Student: An arginine on one loop of the target, cobalt-precorrin-6A reductase, meets all three binding loops of this nanobody.

The target sequence is: MHVLILGGTTEARVLAGLLHPRTRVTSSLAGRVATPRLPAGEVRIGGFGGAEGLAEWVREHAVDAVIDATHPFAERISFNAARAAATAHVPLLALRRPGWVPGDGDDWRDVGSLEEAAAALDGLGERVFLTTGRMGLAAFAGRPERFLVRSVDAPEAPMPAHTEVLLDRGPFTLDGERDLLARHRIDVLVTKDSGGAATAPKLTAAREAGIPVVVVRRPPVPEGVPTATTPDRAAEWAAERAAERARQP

The starting nanobody is: QVQLQESGGGLVQAGGSLRLSCAASGTTFGIDAMGWYRQAPGKERELVASIDRGGSTNYADSVKGRFTISRDNAKNTVYLQMNSLKPEDTAVYYCAVARTTSEDGGSYIIYWGQGTQVTVSS

Structure prediction before any mutation:
Amino acid sequence: MHVLILGGTTEARVLAGLLHPRTRVTSSLAGRVATPRLPAGEVRIGGFGGAEGLAEWVREHAVDAVIDATHPFAERISFNAARAAATAHVPLLALRRPGWVPGDGDDWRDVGSLEEAAAALDGLGERVFLTTGRMGLAAFAGRPERFLVRSVDAPEAPMPAHTEVLLDRGPFTLDGERDLLARHRIDVLVTKDSGGAATAPKLTAAREAGIPVVVVRRPPVPEGVPTATTPDRAAEWAAERAAERARQP
Amino acid sequence: QVQLQESGGGLVQAGGSLRLSCAASGTTFGIDAMGWYRQAPGKERELVASIDRGGSTNYADSVKGRFTISRDNAKNTVYLQMNSLKPEDTAVYYCAVARTTSEDGGSYIIYWGQGTQVTVSS
């Protein structure tokens, strides 16, 4: 049995380790991960050339199942995977870490896009902490507020008139986030709903400080694609597909 | 842009040893993970060994006990000591270096070396 993992996340790397070597695994690395480990098993490099190229690759390499373990905001690759799996007649699972859930004391404003996030700033605060990554700052470029933009790599122009850039790759701790919010006098936090523990401390610090959080919702998983929230469940799903194939002529 | 300088490949008799090295340059940050993949003719690249910034290692089962990976964080250099080499170890060996690109931990880039040939004759 051959499983293609659309990867670049921590979940994808963990899944590759659970499957390899008992299951032949190829990881397609178009994404990125905070943890510094390289995936076990085989790796391929480069794009597929859209849904048609992906379907062709799946057929040519005798891929038996596809697991979309890309970042939740990687909408294009996820839709291409759904189309390719349908065309190639192979099962597809989306592996998605759970989104963040608000708790007591959180003041969250859910929005559907970066453009909506920019609009939601009206009357909310004057000192905005952007943690939405290097891309998409154009949505905020016309805003008059003071922005602290944190990213791993330098963000792209255009940017707001009053922007301070903080290049930081973590790890992020609760104490570090508390200090950052206080030092910069942050009164609004903007984030994508990435989920997971690695960047959750900023949300805890905002709750403690009474700071509102604008949270950009994830794009939906493509229609009809089943989901799993853990690498272990995705590995079980792959084993179920292997058992089904063994029973078929 | 990260640049990788590989060295140490070549031809060796079965049972012999080689040491591969790979130096990374062109980054303003330290490297998160470093390692080696290999690609035999007609096959995909597969992980041989990896080492993270803290020194934790991972090896393919086929090389455990024979290969040792190490890194020098000050020089951004990774080393692969390959002992008790077998003809099955014949492949192009690619240095791989991973660096995170997003704060949320969801993204990284892998940079690849040009590859160095290792040939083990019987």

Tutor: That is the target's Arg169, numbering sequentially along each chain rather than by an antibody scheme. Every edit is on the binder. The structures and binding effects, however believable, are computed rather than measured.

Student: What is your verdict on tyrosine in place of Arg99, in CDR3: a help, a hindrance, or neither?

Tutor: A predicted hindrance, so the starting design stays. Arg99 forms a salt bridge with the target's Asp153, which neutral tyrosine cannot reproduce. That loss is a likely cause, though the variant has no reliable modelled placement.

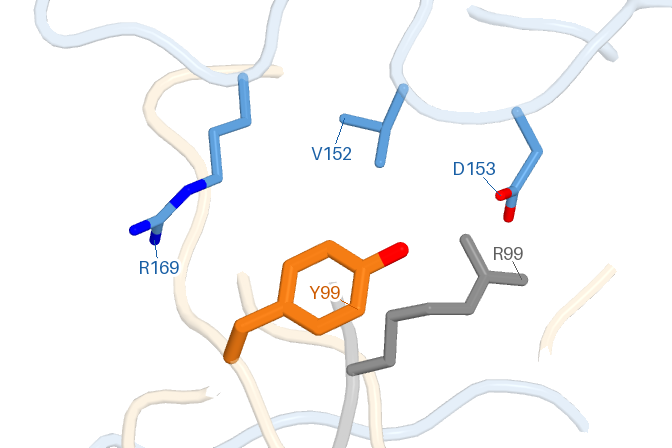
Tyrosine (orange) in place of Arg99 (gray), with the target's Val152, Asp153 and Arg169 in blue. Throughout, dashed lines are the polar contacts of just the one model drawn; the description keeps to bonds found in a majority of the models.

Student: Might a variant with threonine in place of Asp104, alanine in place of Gly106, glutamate in place of Ser107 and leucine in place of Tyr108 bind more poorly?

Tutor: Yes, poorer binding is expected, and these CDR3 edits are dropped. Beforehand, Asp104 hydrogen-bonds to the target's His71 and Ser194, Gly106 only skims the surface, and Ser107 and Tyr108 hold the target's Val33 through backbone bonding and packing, respectively. The new arrangement is uncertain, and no single edit can be blamed.

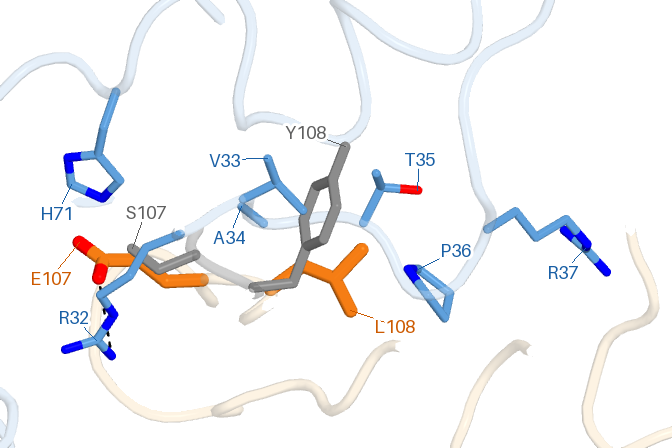
Leucine in place of Tyr108 and glutamate in place of Ser107, with target residues Arg32 to Arg37 and His71.

Student: Would you estimate that glycine in place of Tyr108 strengthens, weakens or preserves binding?

Tutor: Strengthens it greatly, by this estimate, making this the running best. Tyrosine's packing against the target's Val33 gives way to a backbone hydrogen bond with its Ala34, and the binder's Ala98 settles against the target's Pro36. Presumably a small, flexible residue lets CDR3 lie closer to this target loop.

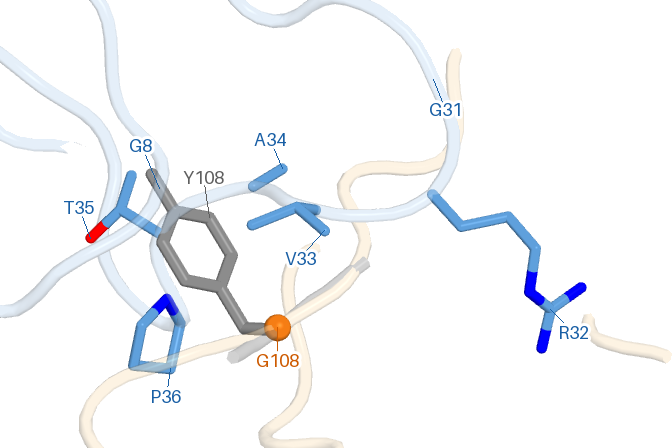
Glycine in place of Tyr108, with the target loop from Gly31 to Pro36.

Student: The next step puts aspartate in place of Asn58, valine in place of Ala96, tyrosine in place of Glu103 and threonine in place of Ser107. What does that do to binding?

Tutor: It strengthens predicted binding, and all four edits carry forward. In CDR2, Asp58 turns a marginal contact into a salt bridge with the target's Arg37. Position 103 gives up salt bridges to the target's Arg150 and Lys202, instead lying against its Arg169, Gly170 and Phe172 and hydrogen-bonding to the Arg169 backbone.

Val96 has less contact with the target's Leu38 than alanine does, position 107 stays peripheral, and Gly108 loses its backbone bond. The credit belongs to the set.

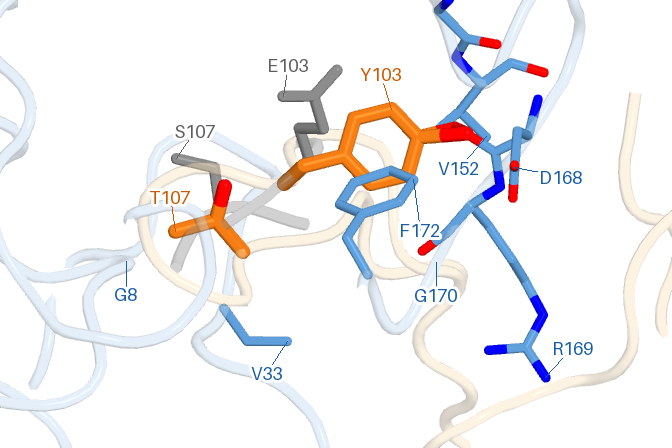
Tyrosine in place of Glu103 and threonine in place of Ser107, with the target's Val33, Arg169, Gly170 and Phe172.

Student: Would leucine in place of Gly35, alanine in place of Ser50, aspartate in place of Ser56 and isoleucine in place of Thr101 tighten or loosen the grip?

Tutor: Loosen it sharply, in the prediction, so none is kept. In the running best, Ser50 rests against the target's Leu38 and Gly35 grazes it, while Ser56 and Thr101 make only faint contacts. Leucine might crowd Leu38, but there is no trustworthy structure to confirm that.

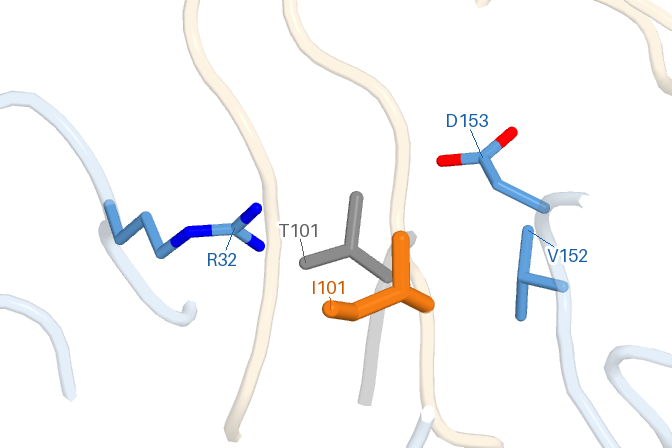
Isoleucine in place of Thr101, with the target's Arg32, Val152 and Asp153.

Student: Is serine in place of Ala98 a help, a hindrance, or neither?

Tutor: A computed hindrance, so alanine stays. This CDR3 residue brushes the target's Val33, Thr35 and Leu38, whereas serine brushes only Thr35. The binder's Ala33 also loses its packing with the target's Pro36, and Thr100 its hydrogen bond to the target's Thr35. A hydroxyl may unsettle this largely nonpolar spot.

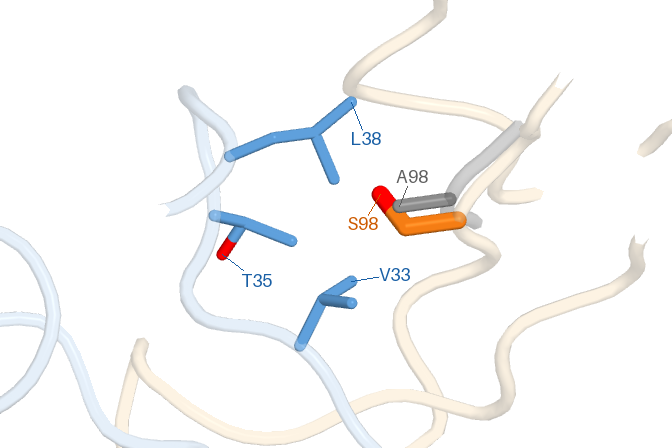
Serine in place of Ala98, with the target's Val33, Thr35 and Leu38.

Student: Might binding be poorer with isoleucine in place of Gly35, leucine in place of Thr101, methionine in place of Tyr103 and serine in place of Thr107?

Tutor: Yes, far poorer binding is expected, and the running best stands. Of the four original residues, only Tyr103 makes substantial contacts, and the variant cannot be placed with confidence. This step, like the fifth, enlarges positions 35 and 101, which casts suspicion on bulk there without isolating it.

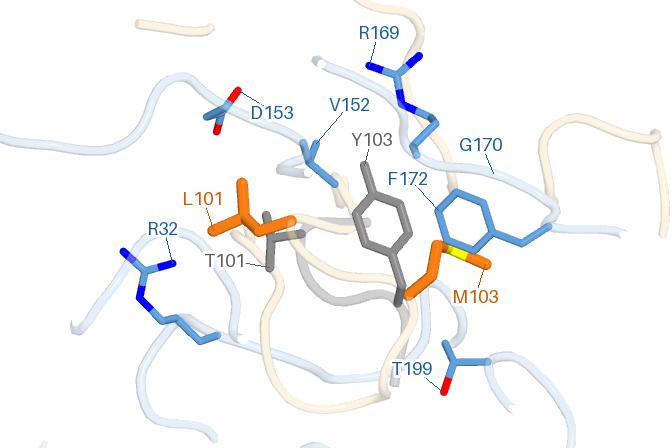
Methionine in place of Tyr103 and leucine in place of Thr101, with the target's Val152, Asp153, Arg169 and Phe172.

Student: By your best estimate, does phenylalanine in place of Tyr103 strengthen, weaken or preserve binding?

Tutor: Preserves it, by this estimate, and tyrosine is retained. The hydrogen bond to the target's Arg169 backbone goes, but the ring still meets its Phe172 and now its Thr131, Arg150 and Ser151. The hydroxyl seems dispensable when the ring finds other packing.

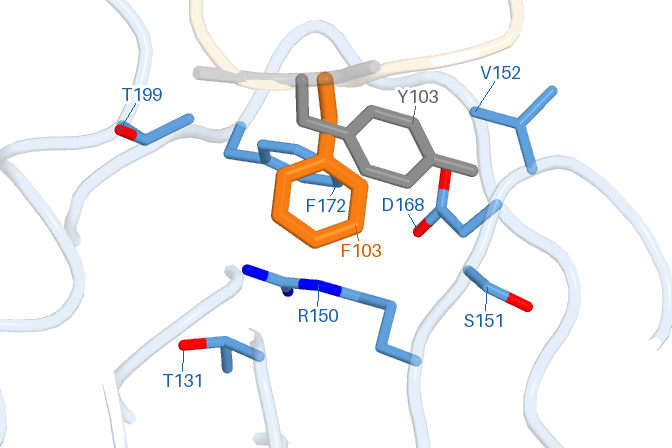
Phenylalanine in place of Tyr103, with the target's Thr131, Arg150, Ser151 and Phe172.

Student: What does serine in place of Tyr103 do?

Tutor: It weakens modelled binding and is discarded. Of tyrosine's target partners, serine keeps only Phe172. The binder's Thr100 and Ile110 also lose hydrogen bonds to the target's Thr35 and Gly31. Taken with phenylalanine, this suggests that the ring's broad surface matters more than a hydroxyl.

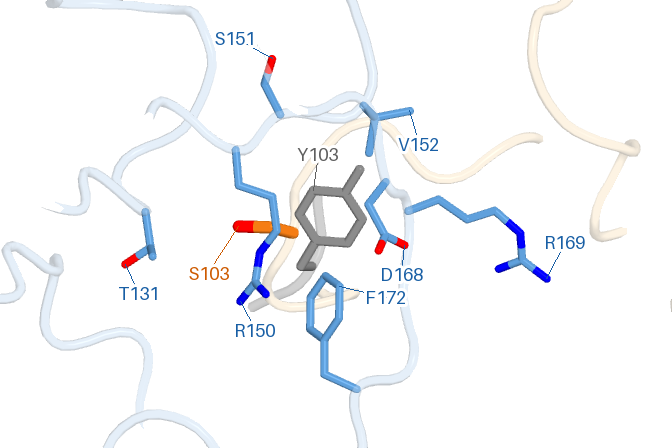
Serine in place of Tyr103, with the target's Arg150, Arg169 and Phe172.

Student: Would valine in place of Thr107 tighten or loosen the grip?

Tutor: Neither, the prediction suggests, so threonine stays. It lightly touches the target around Gly8 and Val33, while the similarly sized valine leans on the target's Arg32. This hydroxyl apparently contributes little.

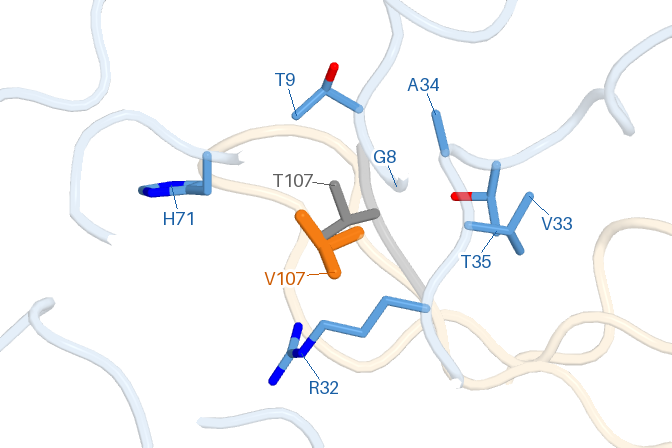
Valine in place of Thr107, with the target's Gly8, Thr9 and Arg32 to Thr35.

Student: What is your verdict on valine in place of Ala33, tyrosine in place of both Asp52 and Arg53, and serine in place of Tyr103?

Tutor: A large predicted hindrance, so nothing carries forward. Binder positions 33 and 52 both let go of the target's Pro36, with Tyr52 lying against its Arg37 instead. Tyr53 removes a like charge near the target's Arg169 but hardly reaches it. Ser103 bonds to the target's Arg150 backbone, yet lacks the ring. That edit is unfavorable alone, and the others probably add to the cost.

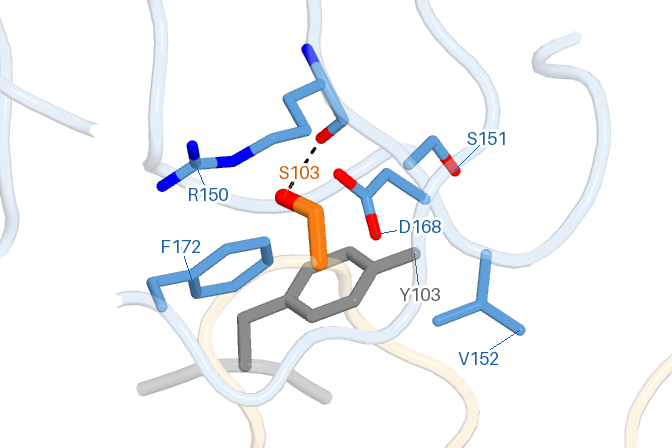
Serine in place of Tyr103, with the old binder overlaid on the new pose beside the target's Arg150 and Phe172.

Student: Might glutamate in place of Asp32, alanine in place of Gly105, serine in place of Thr107 and valine in place of Ile110 make binding poorer?

Tutor: No, better binding is expected, and this becomes the running best. Ala105 gains a backbone hydrogen bond to the target's His71. Elsewhere, the binder's Asp104 forms a salt bridge with the target's Arg150, while Arg53 and Val96 nestle against the target's Arg169 and Leu38.

In exchange, Glu32 in CDR1 loses aspartate's salt bridge to Arg169, and Val110 keeps contact with the target's Val33 but loses the backbone bond to its Gly31. Ser107 remains peripheral. The gains seemingly outweigh the losses, though no edit is isolated.

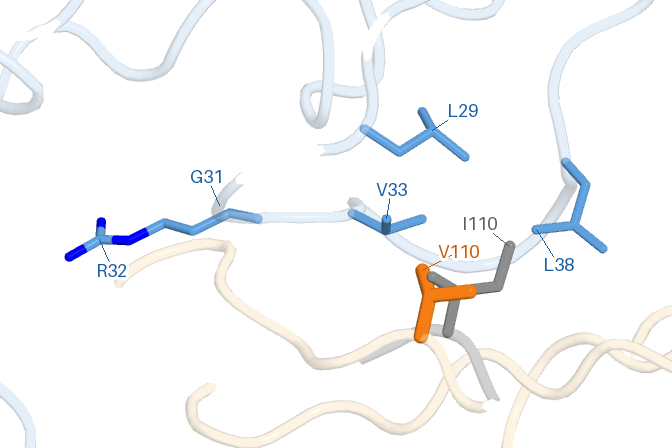
Valine in place of Ile110, with the target's Leu29, Gly31, Val33 and Leu38.

Student: Would you estimate that serine in place of Phe29, aspartate in place of Glu32, isoleucine in place of Arg53 and glutamate in place of Tyr103 strengthen, weaken or preserve binding?

Tutor: Weaken it greatly, by this estimate, so the set is dropped. Phe29 in CDR1 covers the target's Val152 and Leu167 through Arg169, whereas neither Ser29 nor Ile53 keeps a lasting contact. Asp32 regains its salt bridge to the target's Arg169, and Glu103 those to its Arg150 and Lys202, while Asp104 loses its own to Arg150. The restored charge pairs apparently cannot repay the lost packing.

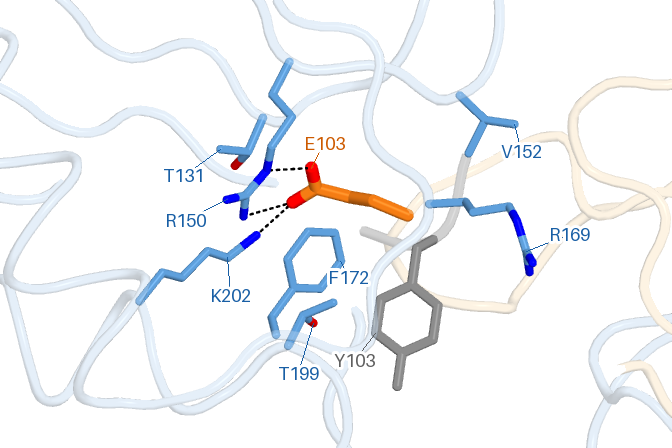
Glutamate in place of Tyr103, with the target's Thr131, Arg150, Phe172 and Lys202.

Student: What does serine in place of Gly30 do to binding?

Tutor: It weakens predicted binding severely, so glycine stays. Either residue scarcely meets the target, but with serine the binder's Phe29, Ala33 and Arg53 lose packing against the target's Asp168, Arg37 and Arg169, respectively. Glycine may permit a CDR1 shape that serine resists, though the contacts do not fully explain so large an effect.

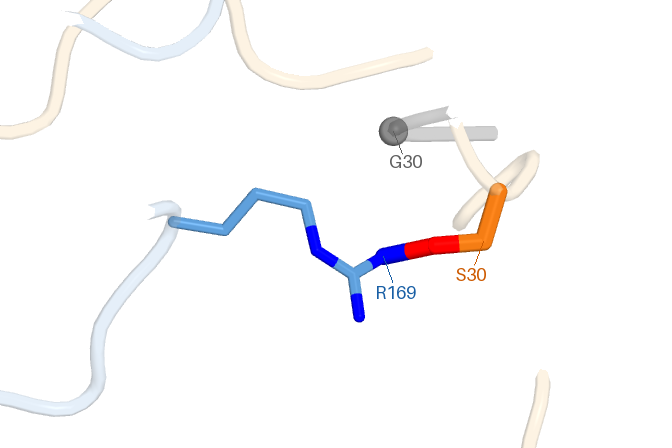
Serine in place of Gly30, with the old binder overlaid on the new pose beside the target's Arg169.

Student: Which design comes out best overall?

Tutor: The one from the twelfth step, predicted to bind far better than the start, with a confidently modelled interface. It carries Glu32, Asp58, Val96, Tyr103, Ala105, Gly108 and Val110, with position 107 back at serine.

Its sequence is: QVQLQESGGGLVQAGGSLRLSCAASGTTFGIEAMGWYRQAPGKERELVASIDRGGSTDYADSVKGRFTISRDNAKNTVYLQMNSLKPEDTAVYYCVVARTTSYDAGSGIVYWGQGTQVTVSS

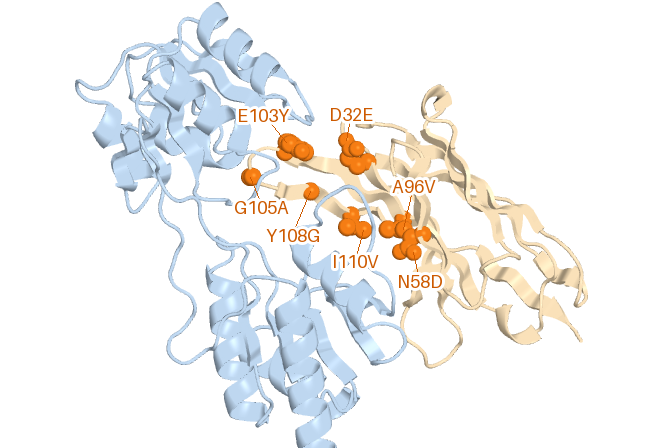
The final complex, with the target pale blue, the binder pale orange and side chains that differ from the start as orange spheres.

Student: So what does this target want from a binder?

Tutor: The predictions favor aromatic rings at binder positions 29 and 103, around the target's Arg169 and Phe172, with small glycines at 30 and 108. In the favored design, Asp58 pairs with the target's Arg37, Arg99 with its Asp153, and Asp104 with its Arg150 and Lys202. The binder's unedited framework residues Tyr37, Glu44, Arg45, Leu47 and Trp112 hold the target from Leu38 to Ile45 through packing and hydrogen bonds.

Position 107 appears tolerant of small side chains. The predictions argue against serine at 30, 98 or 103 and tyrosine at 99, and, less certainly, against bulk at 35 or 101 and trading aromatic packing for salt bridges.